User: The target is human RPABC3, a subunit shared by RNA polymerases I, II and III. The site mixes hydrophobic side chains with acidic ones across strands, loops and a short helix. How can a nanobody cover the greasy parts while satisfying the polar groups it takes out of water?

Target: AGILFEDIFDVKDIDPEGKKFDRVSRLHCESESFKMDLILDVNIQIYPVDLGDKFRLVIASTLYEDGTLDDGEYNPTDDRPSRADQFEYVMYGKVYRIEGDETSTEAATRLSAYVSYGGLLMRLQGDANNLHGFEVDSRVYLLMKKLAF

Starting nanobody: QVQLQESGGGLVQAGGSLRLSCTTSGFTISTYVLSWFRQAPGEEREFVGEIYRDGGSTRYADSVKGRFTISRDNAKNTFYLQMNSLKTEDTAVYYCARLLLVNLDDEDESGYHPWGQGTQVTVSS

This is the structural model for those sequences.
């Protein structure tokens, strides 16, 4: 409950258009499972990332594992399990744009969902069936953990 | 269950030294930014300093820079606050915390979870 998207991504390129800030890199990633494309800004001072890294990515509407809405503020006195405890890097952001044709009845439609995490950007792109949970102006958490394959 | 617990607080004379410990469980200490905060009576909780996941990079509030040092021991799941040249204005409850939401300001308490329960440090004149 509360999970909008989940996949494993492979880092294919880092900062292909150059760096704007020393502590941020723009990752270009591809999904192994659903042929999704991901562009994601990451604070590499906190979370270093290299080419060829694989990571699990979860986009969720709440950090509570039972799906209870938290309105963007996790209560630290709350003993309920947090989904963040299983991850290494967590950001809080807002969906600001969704592109694609959801009204088409003819063929599978690709969508692009855009999220801002306080100025760090994400574009998640792929089959519309994988992105129907995203809504413009909704708040989301990004949860990320590198995998050791 | 992720947990943090402070220890090592007490009464110390001005000019003295004290070392606080934060014992952790339920997570890999080396994968997170770990921070110390303090709260004096009647005041809001304030940032003291933090240690980054590379194990060597640290950052401190101006009021404690040069006097306080943060370190960690990954094998013991513990990180430390060494406080030297203590002043009466350092009197506070000291808390350790794990940075969770990495895109928020370090002064935004909602970006940290979990928190320890706190340990009292009292600096007498």
């Amino acid at each position: 409950a509360g999970i909008l998207f989940e996949d494993i991504f492979d880092v294919k390129d880092i900062d292909p258009e150059g760096k704007k800030f020393d502590r941020v890199s723009r990752l270009h990633c591809e999904s192994e499972s659903f042929k999704m494309d991901l562009i994601l800004d990451v604070n590499i001072q906190i979370y270093p990332v290299d080419l060829g890294d694989k990571f699990r990515l979860v986009i969720a509407s709440t950090l509570y594992e039972d799906g209870t809405l938290d309105d963007g503020e996790y209560n630290p006195t709350d003993d309920r399990p947090s989904r963040a405890d299983q991850f290494e890097y967590v950001m809080y952001g807002k969906v600001y744009r969704i592109e694609g044709d959801e009204t088409s009845t003819e063929a599978a439609t690709r969508l692009s969902a855009y999220v801002s995490y306080g100025g760090l950007l994400m574009r998640l792109q792929g089959d519309a069936n994988n992105l129907h949970g995203f809504e413009v102006d909704s708040r989301v958490y990004l949860l990320m953990k590198k995998l050791a394959f | 269950q992720v947990q943090l617990q402070e220890s090592g607080g007490g009464l110390v004379q001005a000019g003295g030294s004290l070392r606080l410990s934060c014992t952790t469980s339920g997570f890999t200490i080396s994968t997170y930014v770990l921070s110390w905060f303090r709260q004096a009576p009647g005041e809001e909780r304030e940032f003291v300093g933090e240690i980054y996941r590379d194990g060597g990079s640290t950052r401190y509030a101006d009021s404690v820079k040069g006097r306080f040092t943060i370190s960690r021991d990954n094998a013991k799941n513990t990180f430390y606050l060494q406080m030297n040249s203590l002043k009466t204005e350092d009197t506070a409850v000291y808390y350790c915390a794990r940075l969770l939401l990495v895109n928020l300001d370090d002064e935004d308490e909602s970006g940290y979870h979990p928190w320890g329960q706190g340990t009292q440090v009292t600096v007498s004149s």

Advisor: All structures and binding outcomes here are computed, and none has been tested experimentally. Numbering runs sequentially along each chain, without an antibody scheme, and residues are the binder's unless marked as the target's.

Initially, Val102 in CDR3 pairs its backbone with target Val90 and nestles against target Ile46, Tyr89 and Met91. CDR1 reaches target Glu88, while CDR2 meets the target's Gln45–Pro48 loop. This design is our baseline.

User: What is your verdict on p.Thr31Asn with p.Asp54Asn: a help, a hindrance, or neither?

Advisor: Neither, the prediction says. The pose shifts: Asn54 in CDR2 reaches target Pro48, but Arg53 leaves target Ile46, and position 31 loses its faint touch on target Glu88. Gains and losses may cancel. The baseline stays.

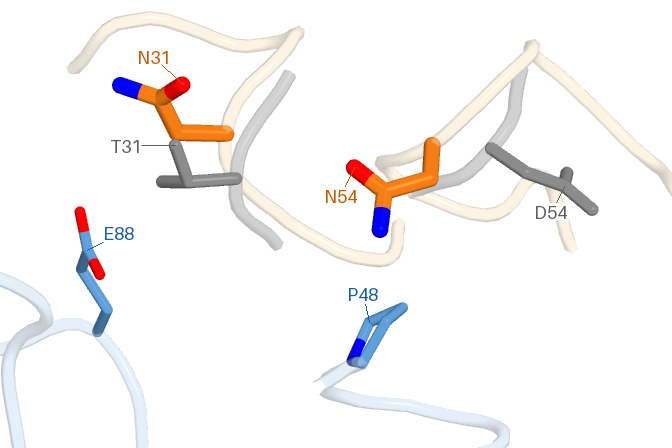
p.Asp54Asn and p.Thr31Asn with target Pro48 and Glu88, showing old side chains in gray, new ones in orange and target residues in blue. Throughout, dashed lines are the polar contacts of just the one model drawn; some don't hold up in repeat predictions, and the text doesn't count them.

User: What is the expected outcome of p.Thr31Asn, p.Arg53Val, p.Glu107Asp and p.Glu109Pro?

Advisor: Probably greatly diminished binding. Baseline Arg53 lies against target Ile46, Tyr47 and Pro48, while both CDR3 glutamates lack steady partners. The mutant cannot be placed reliably, so contacts cannot identify the cause.

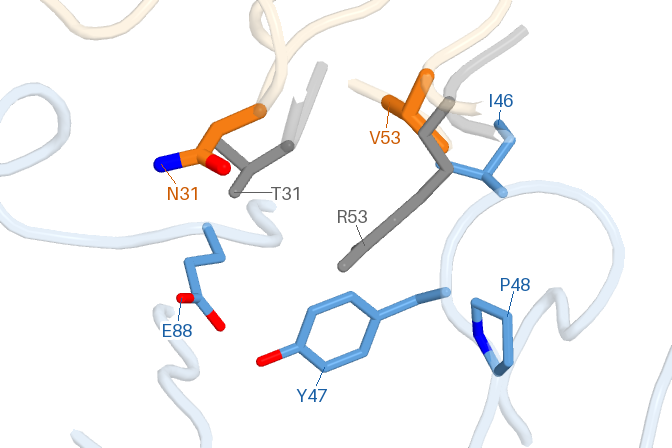
p.Arg53Val and p.Thr31Asn with target Ile46, Tyr47, Pro48 and Glu88.

User: Would you expect p.Tyr32Arg, p.Tyr52Gln, p.Leu100Val and p.Asn103Val to destabilise the complex?

Advisor: No, stability likely stays about the same. In a shifted pose, Arg32 keeps tyrosine's hydrogen bond to the target backbone at Phe87 and adds others at target Ala84 and Asp85. Gln52 bonds to target Gln45's backbone, and position 100 trades target Ala84 for Tyr74. These may offset position 103 leaving target Met91, Tyr92 and Tyr117. Nothing carries forward.

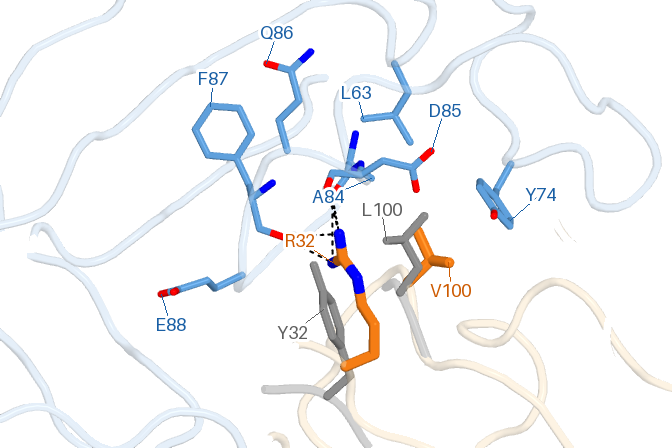
p.Tyr32Arg and p.Leu100Val with target Tyr74, Ala84, Asp85 and Phe87.

User: What consequence do p.Thr31His, p.Arg53Lys, p.Asn103Ile and p.Ser110Arg have?

Advisor: Predicted binding becomes much weaker. His31 gains a hydrogen bond to target Glu88, and Arg110 grazes target Ile46. However, Lys53 retains only target Pro48 from arginine's contacts and sits near positively charged target Lys146. Ile103 still bonds to target Tyr92, but it and Val102 both lose target Met91. Repulsion and lost packing may contribute.

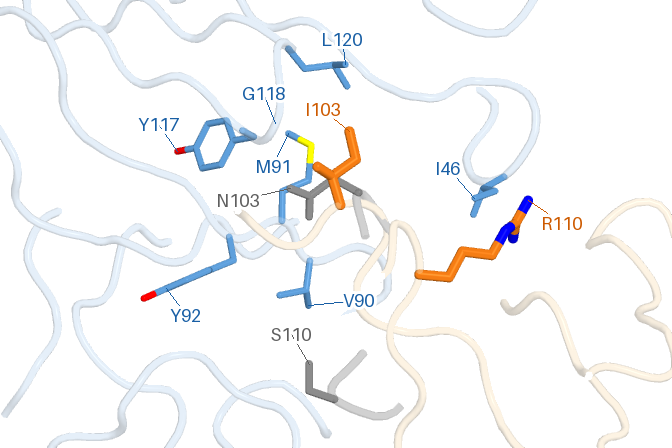
p.Asn103Ile and p.Ser110Arg with target Ile46, Met91, Tyr92 and Tyr117.

User: Claim: the mutant with p.Thr31Ser, p.Tyr32Asn and p.Ser57Gly binds about as well as the baseline. True or false?

Advisor: False; it is predicted to bind worse. Tyr32 rests on target Glu88 and bonds to target Phe87's backbone, whereas Asn32 holds neither. Positions 31 and 57 remain marginal or out of contact. Asparagine may lack the reach of tyrosine or arginine, though it is not tested alone.

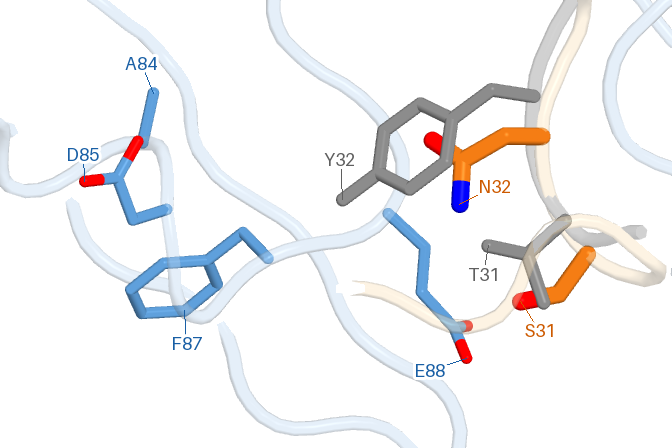
p.Tyr32Asn and p.Thr31Ser with target Phe87 and Glu88.

User: Is binding gained or reduced with p.Thr31Arg, p.Arg53Leu, p.Glu107Asp and p.Gly111Ala?

Advisor: Reduced, as modelled. Arg31 turns a faint contact with target Glu88 into a salt bridge, Leu53 preserves arginine's packing on the target loop, and positions 107 and 111 remain unengaged. These contacts do not explain the decline.

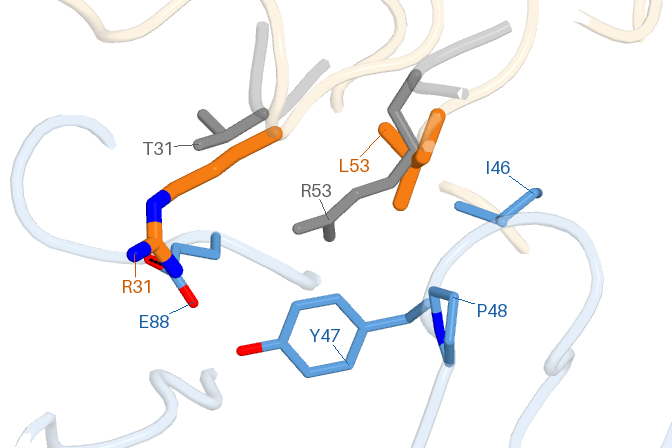
p.Arg53Leu and p.Thr31Arg with target Ile46, Tyr47, Pro48 and Glu88.

User: Are p.Thr31Tyr, p.Leu101Val, p.Val102Met and p.His113Phe a help, a hindrance, or neither?

Advisor: A large predicted hindrance. In the baseline, Leu101 covers target Val90 and Tyr141, Val102 pairs with the target strand, and His113 meets target Tyr74. Shortening one central side chain while lengthening its neighbour may spoil the fit, but the mutant has no dependable pose to confirm this.

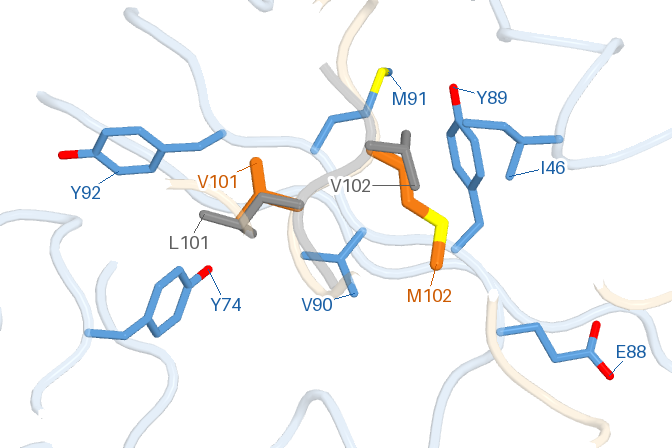
p.Val102Met and p.Leu101Val with target Ile46, Tyr89, Val90 and Met91.

User: What should I expect from p.Arg53Trp with p.Gly111Ala?

Advisor: Probably much poorer binding, and no convincing arrangement emerges. Position 111 has no steady baseline contact, and the earlier Ala111 mutant still docks. Suspicion therefore falls on tryptophan, whose rigid ring may not fit where flexible arginine meets the target loop.

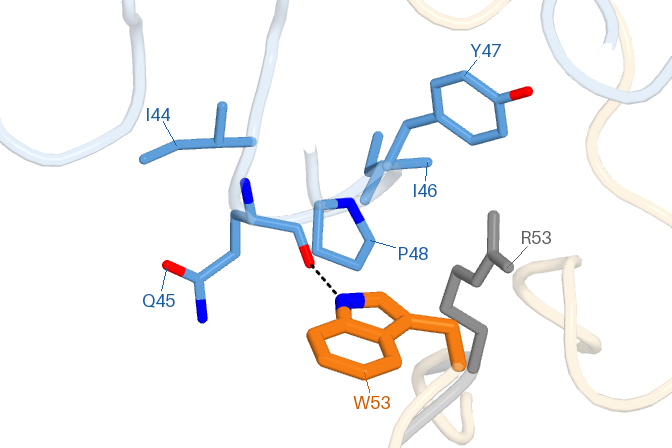
p.Arg53Trp with target Gln45, Ile46, Tyr47 and Pro48.

User: Would p.Ile29Ser, p.Thr31Asn, p.Asp54Asn and p.Asp106Arg destabilise the complex?

Advisor: No, it is likely stabilised, and this mutant becomes the baseline. The pose shifts, engaging previously idle positions: Ser29 meets target Glu88, and Arg106 brushes target Asn43 and Ile46. Tyr52 gains a hydrogen bond to target Gln45, and Leu100 reaches target Val90, while Arg53 disengages and Tyr32 loses its backbone bond. The asparagine pair alone is neutral, implicating Ser29, Arg106 or both, perhaps in concert with that pair.

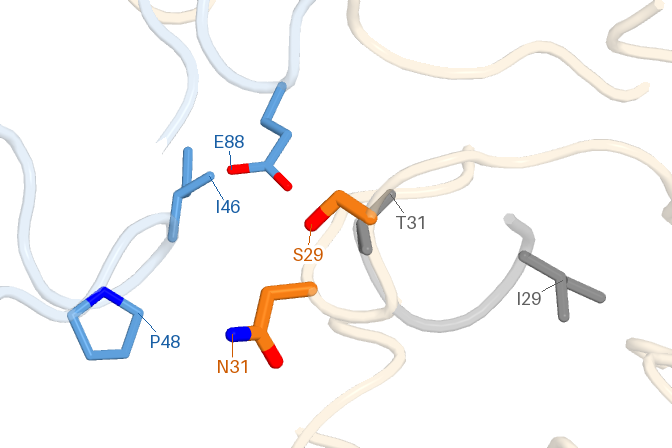
p.Thr31Asn and p.Ile29Ser with target Ile46, Pro48 and Glu88.

User: What do p.Gly55Ser and p.Gly111Ala do to binding?

Advisor: Computed binding becomes stronger, and both join the baseline. Neither position contacts the target steadily, before or after. Replacing flexible glycines may steady CDR2 and CDR3, but that is an inference.

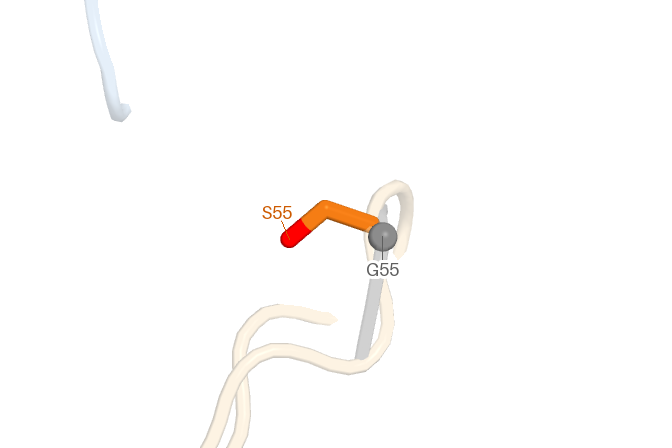
p.Gly55Ser, with no target residue near enough to draw.

User: True or false: p.Tyr52Thr, p.Leu99Phe, p.Val102His and p.Asn103Val leave binding about equal?

Advisor: False; predicted binding is far worse, with no trustworthy pose. Baseline Tyr52 holds target Gln45 and Ile46, Leu99 skims that isoleucine, and Asn103 bonds to the target backbone at Tyr92 and Tyr117. A larger, polar histidine may also suit Val102's hydrophobic niche poorly. The effects cannot be separated.

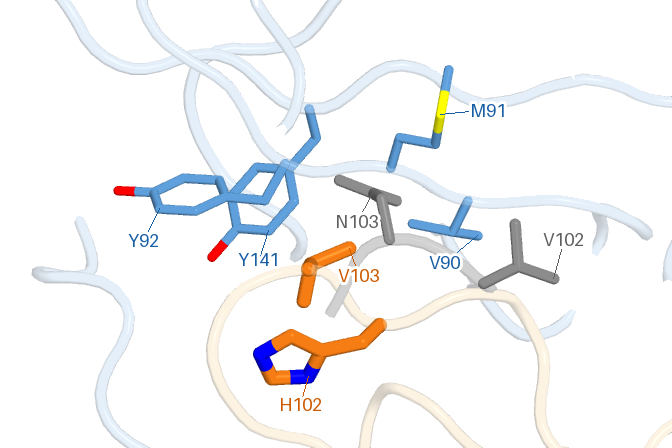
p.Asn103Val and p.Val102His with target Val90, Met91, Tyr92 and Tyr141, the old binder overlaid on the new pose.

User: Do p.Thr28Lys and p.Asn103Phe increase binding or reduce it?

Advisor: They are predicted to reduce it sharply. Position 28 in CDR1 only grazes the target either way. Phe103 loses asparagine's hydrogen bonds and its packing against target Met91 and Tyr117. That seems the likelier cause, since a bulky phenyl ring cannot replace an amide's bonds.

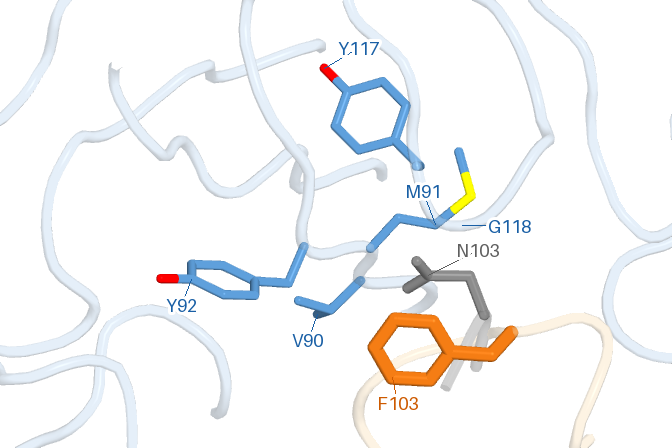
p.Asn103Phe with target Met91, Tyr92, Tyr117 and Gly118.

User: Your verdict on p.Arg53Ala, p.Glu107Asp and p.Glu109Pro: help, hindrance, or neither?

Advisor: A predicted help, and all three enter the baseline. Positions 53 and 107 lack steady contacts before and after, while Pro109 just reaches target Pro76. Elsewhere, Thr28 bonds to target Glu88 as Ser29 lets go, Asn31 meets target Tyr47, and Asn54 bonds to target Gln45's backbone. Trimming an idle arginine may let its neighbours settle. The same CDR3 substitutions appear in the much poorer Val53 mutant, so context seems to matter.

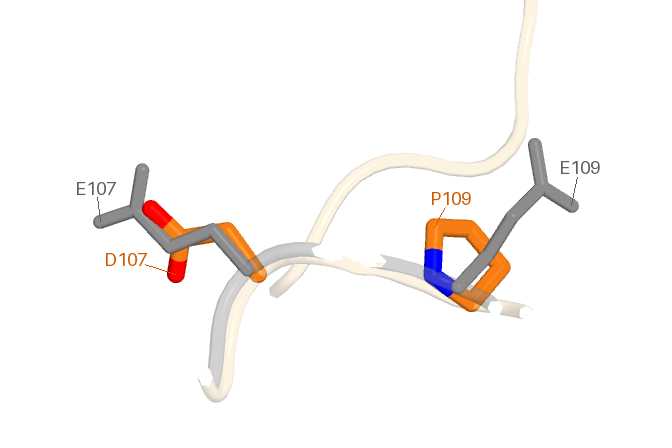
p.Glu109Pro and p.Glu107Asp, with no target residue near enough to draw.

User: What outcome is expected for p.Thr28Lys, p.Tyr52Ser, p.Val102Leu and p.Asn103Leu?

Advisor: Probably severely diminished binding. The substitutions disturb Thr28's bond to target Glu88, Tyr52's cover over target Ile46, and the CDR3 pair along the target strand. Any of these could matter, but the mutant's placement is too uncertain to tell.

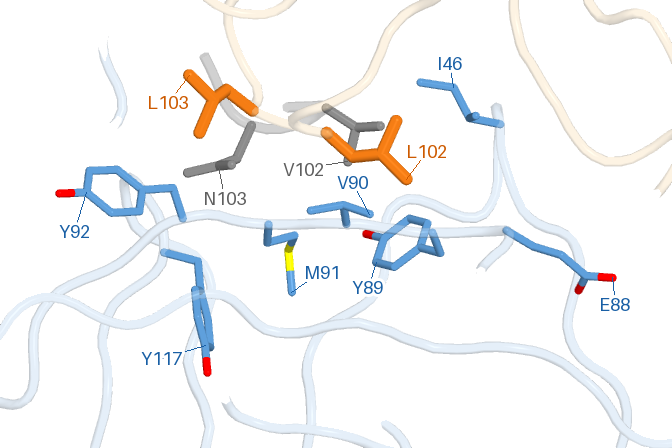
p.Val102Leu and p.Asn103Leu with target Ile46, Val90, Met91, Tyr92 and Tyr117.

User: Which design is best overall, and what does this target want?

Advisor: The best carries p.Ile29Ser, p.Thr31Asn, p.Arg53Ala, p.Asp54Asn, p.Gly55Ser, p.Asp106Arg, p.Glu107Asp, p.Glu109Pro and p.Gly111Ala. Its interface is confidently modelled, and its predicted binding is far better than the start's.

Final nanobody: QVQLQESGGGLVQAGGSLRLSCTTSGFTSSNYVLSWFRQAPGEEREFVGEIYANSGSTRYADSVKGRFTISRDNAKNTFYLQMNSLKTEDTAVYYCARLLLVNLDRDDPSAYHPWGQGTQVTVSS

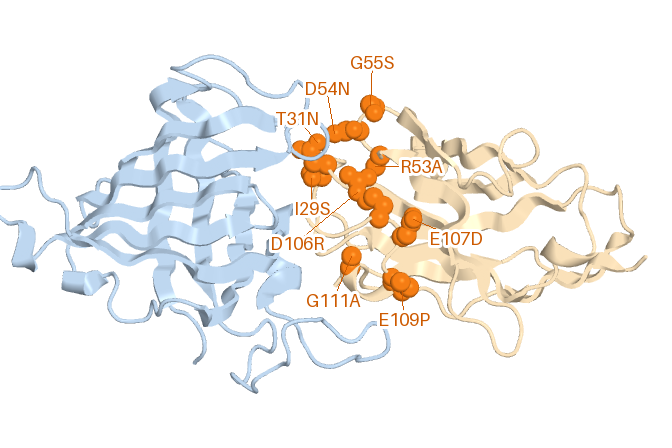
The final complex, with the target pale blue, the binder pale orange and side chains differing from the start as orange spheres.

The predictions favor a hydrophobic CDR3 core secured by hydrogen bonds: leucines at 100 and 101 over target Val90, compact Val102 paired with that strand, and Asn103's small amide addressing the target backbone at Tyr92 and Tyr117. Around it, they favor Val33 and aromatic Tyr52 on target Ile46, asparagines at 31 and 54 along the same loop, Thr28's hydroxyl near target Glu88, and the rings of His113 and Trp115 against target Tyr74 and Pro76, respectively.

They disfavor mutants that enlarge Val102, shorten Tyr32 to asparagine or put larger hydrophobic residues at 103, although valine at 103 is tolerated in one shifted pose. Position 53 accepts alanine once disengaged, whereas mutants with valine, lysine, leucine or tryptophan there fare worse on the starting design. These lessons all come from combined substitutions, and together they favor preserving the core while adjusting the loop residues around it.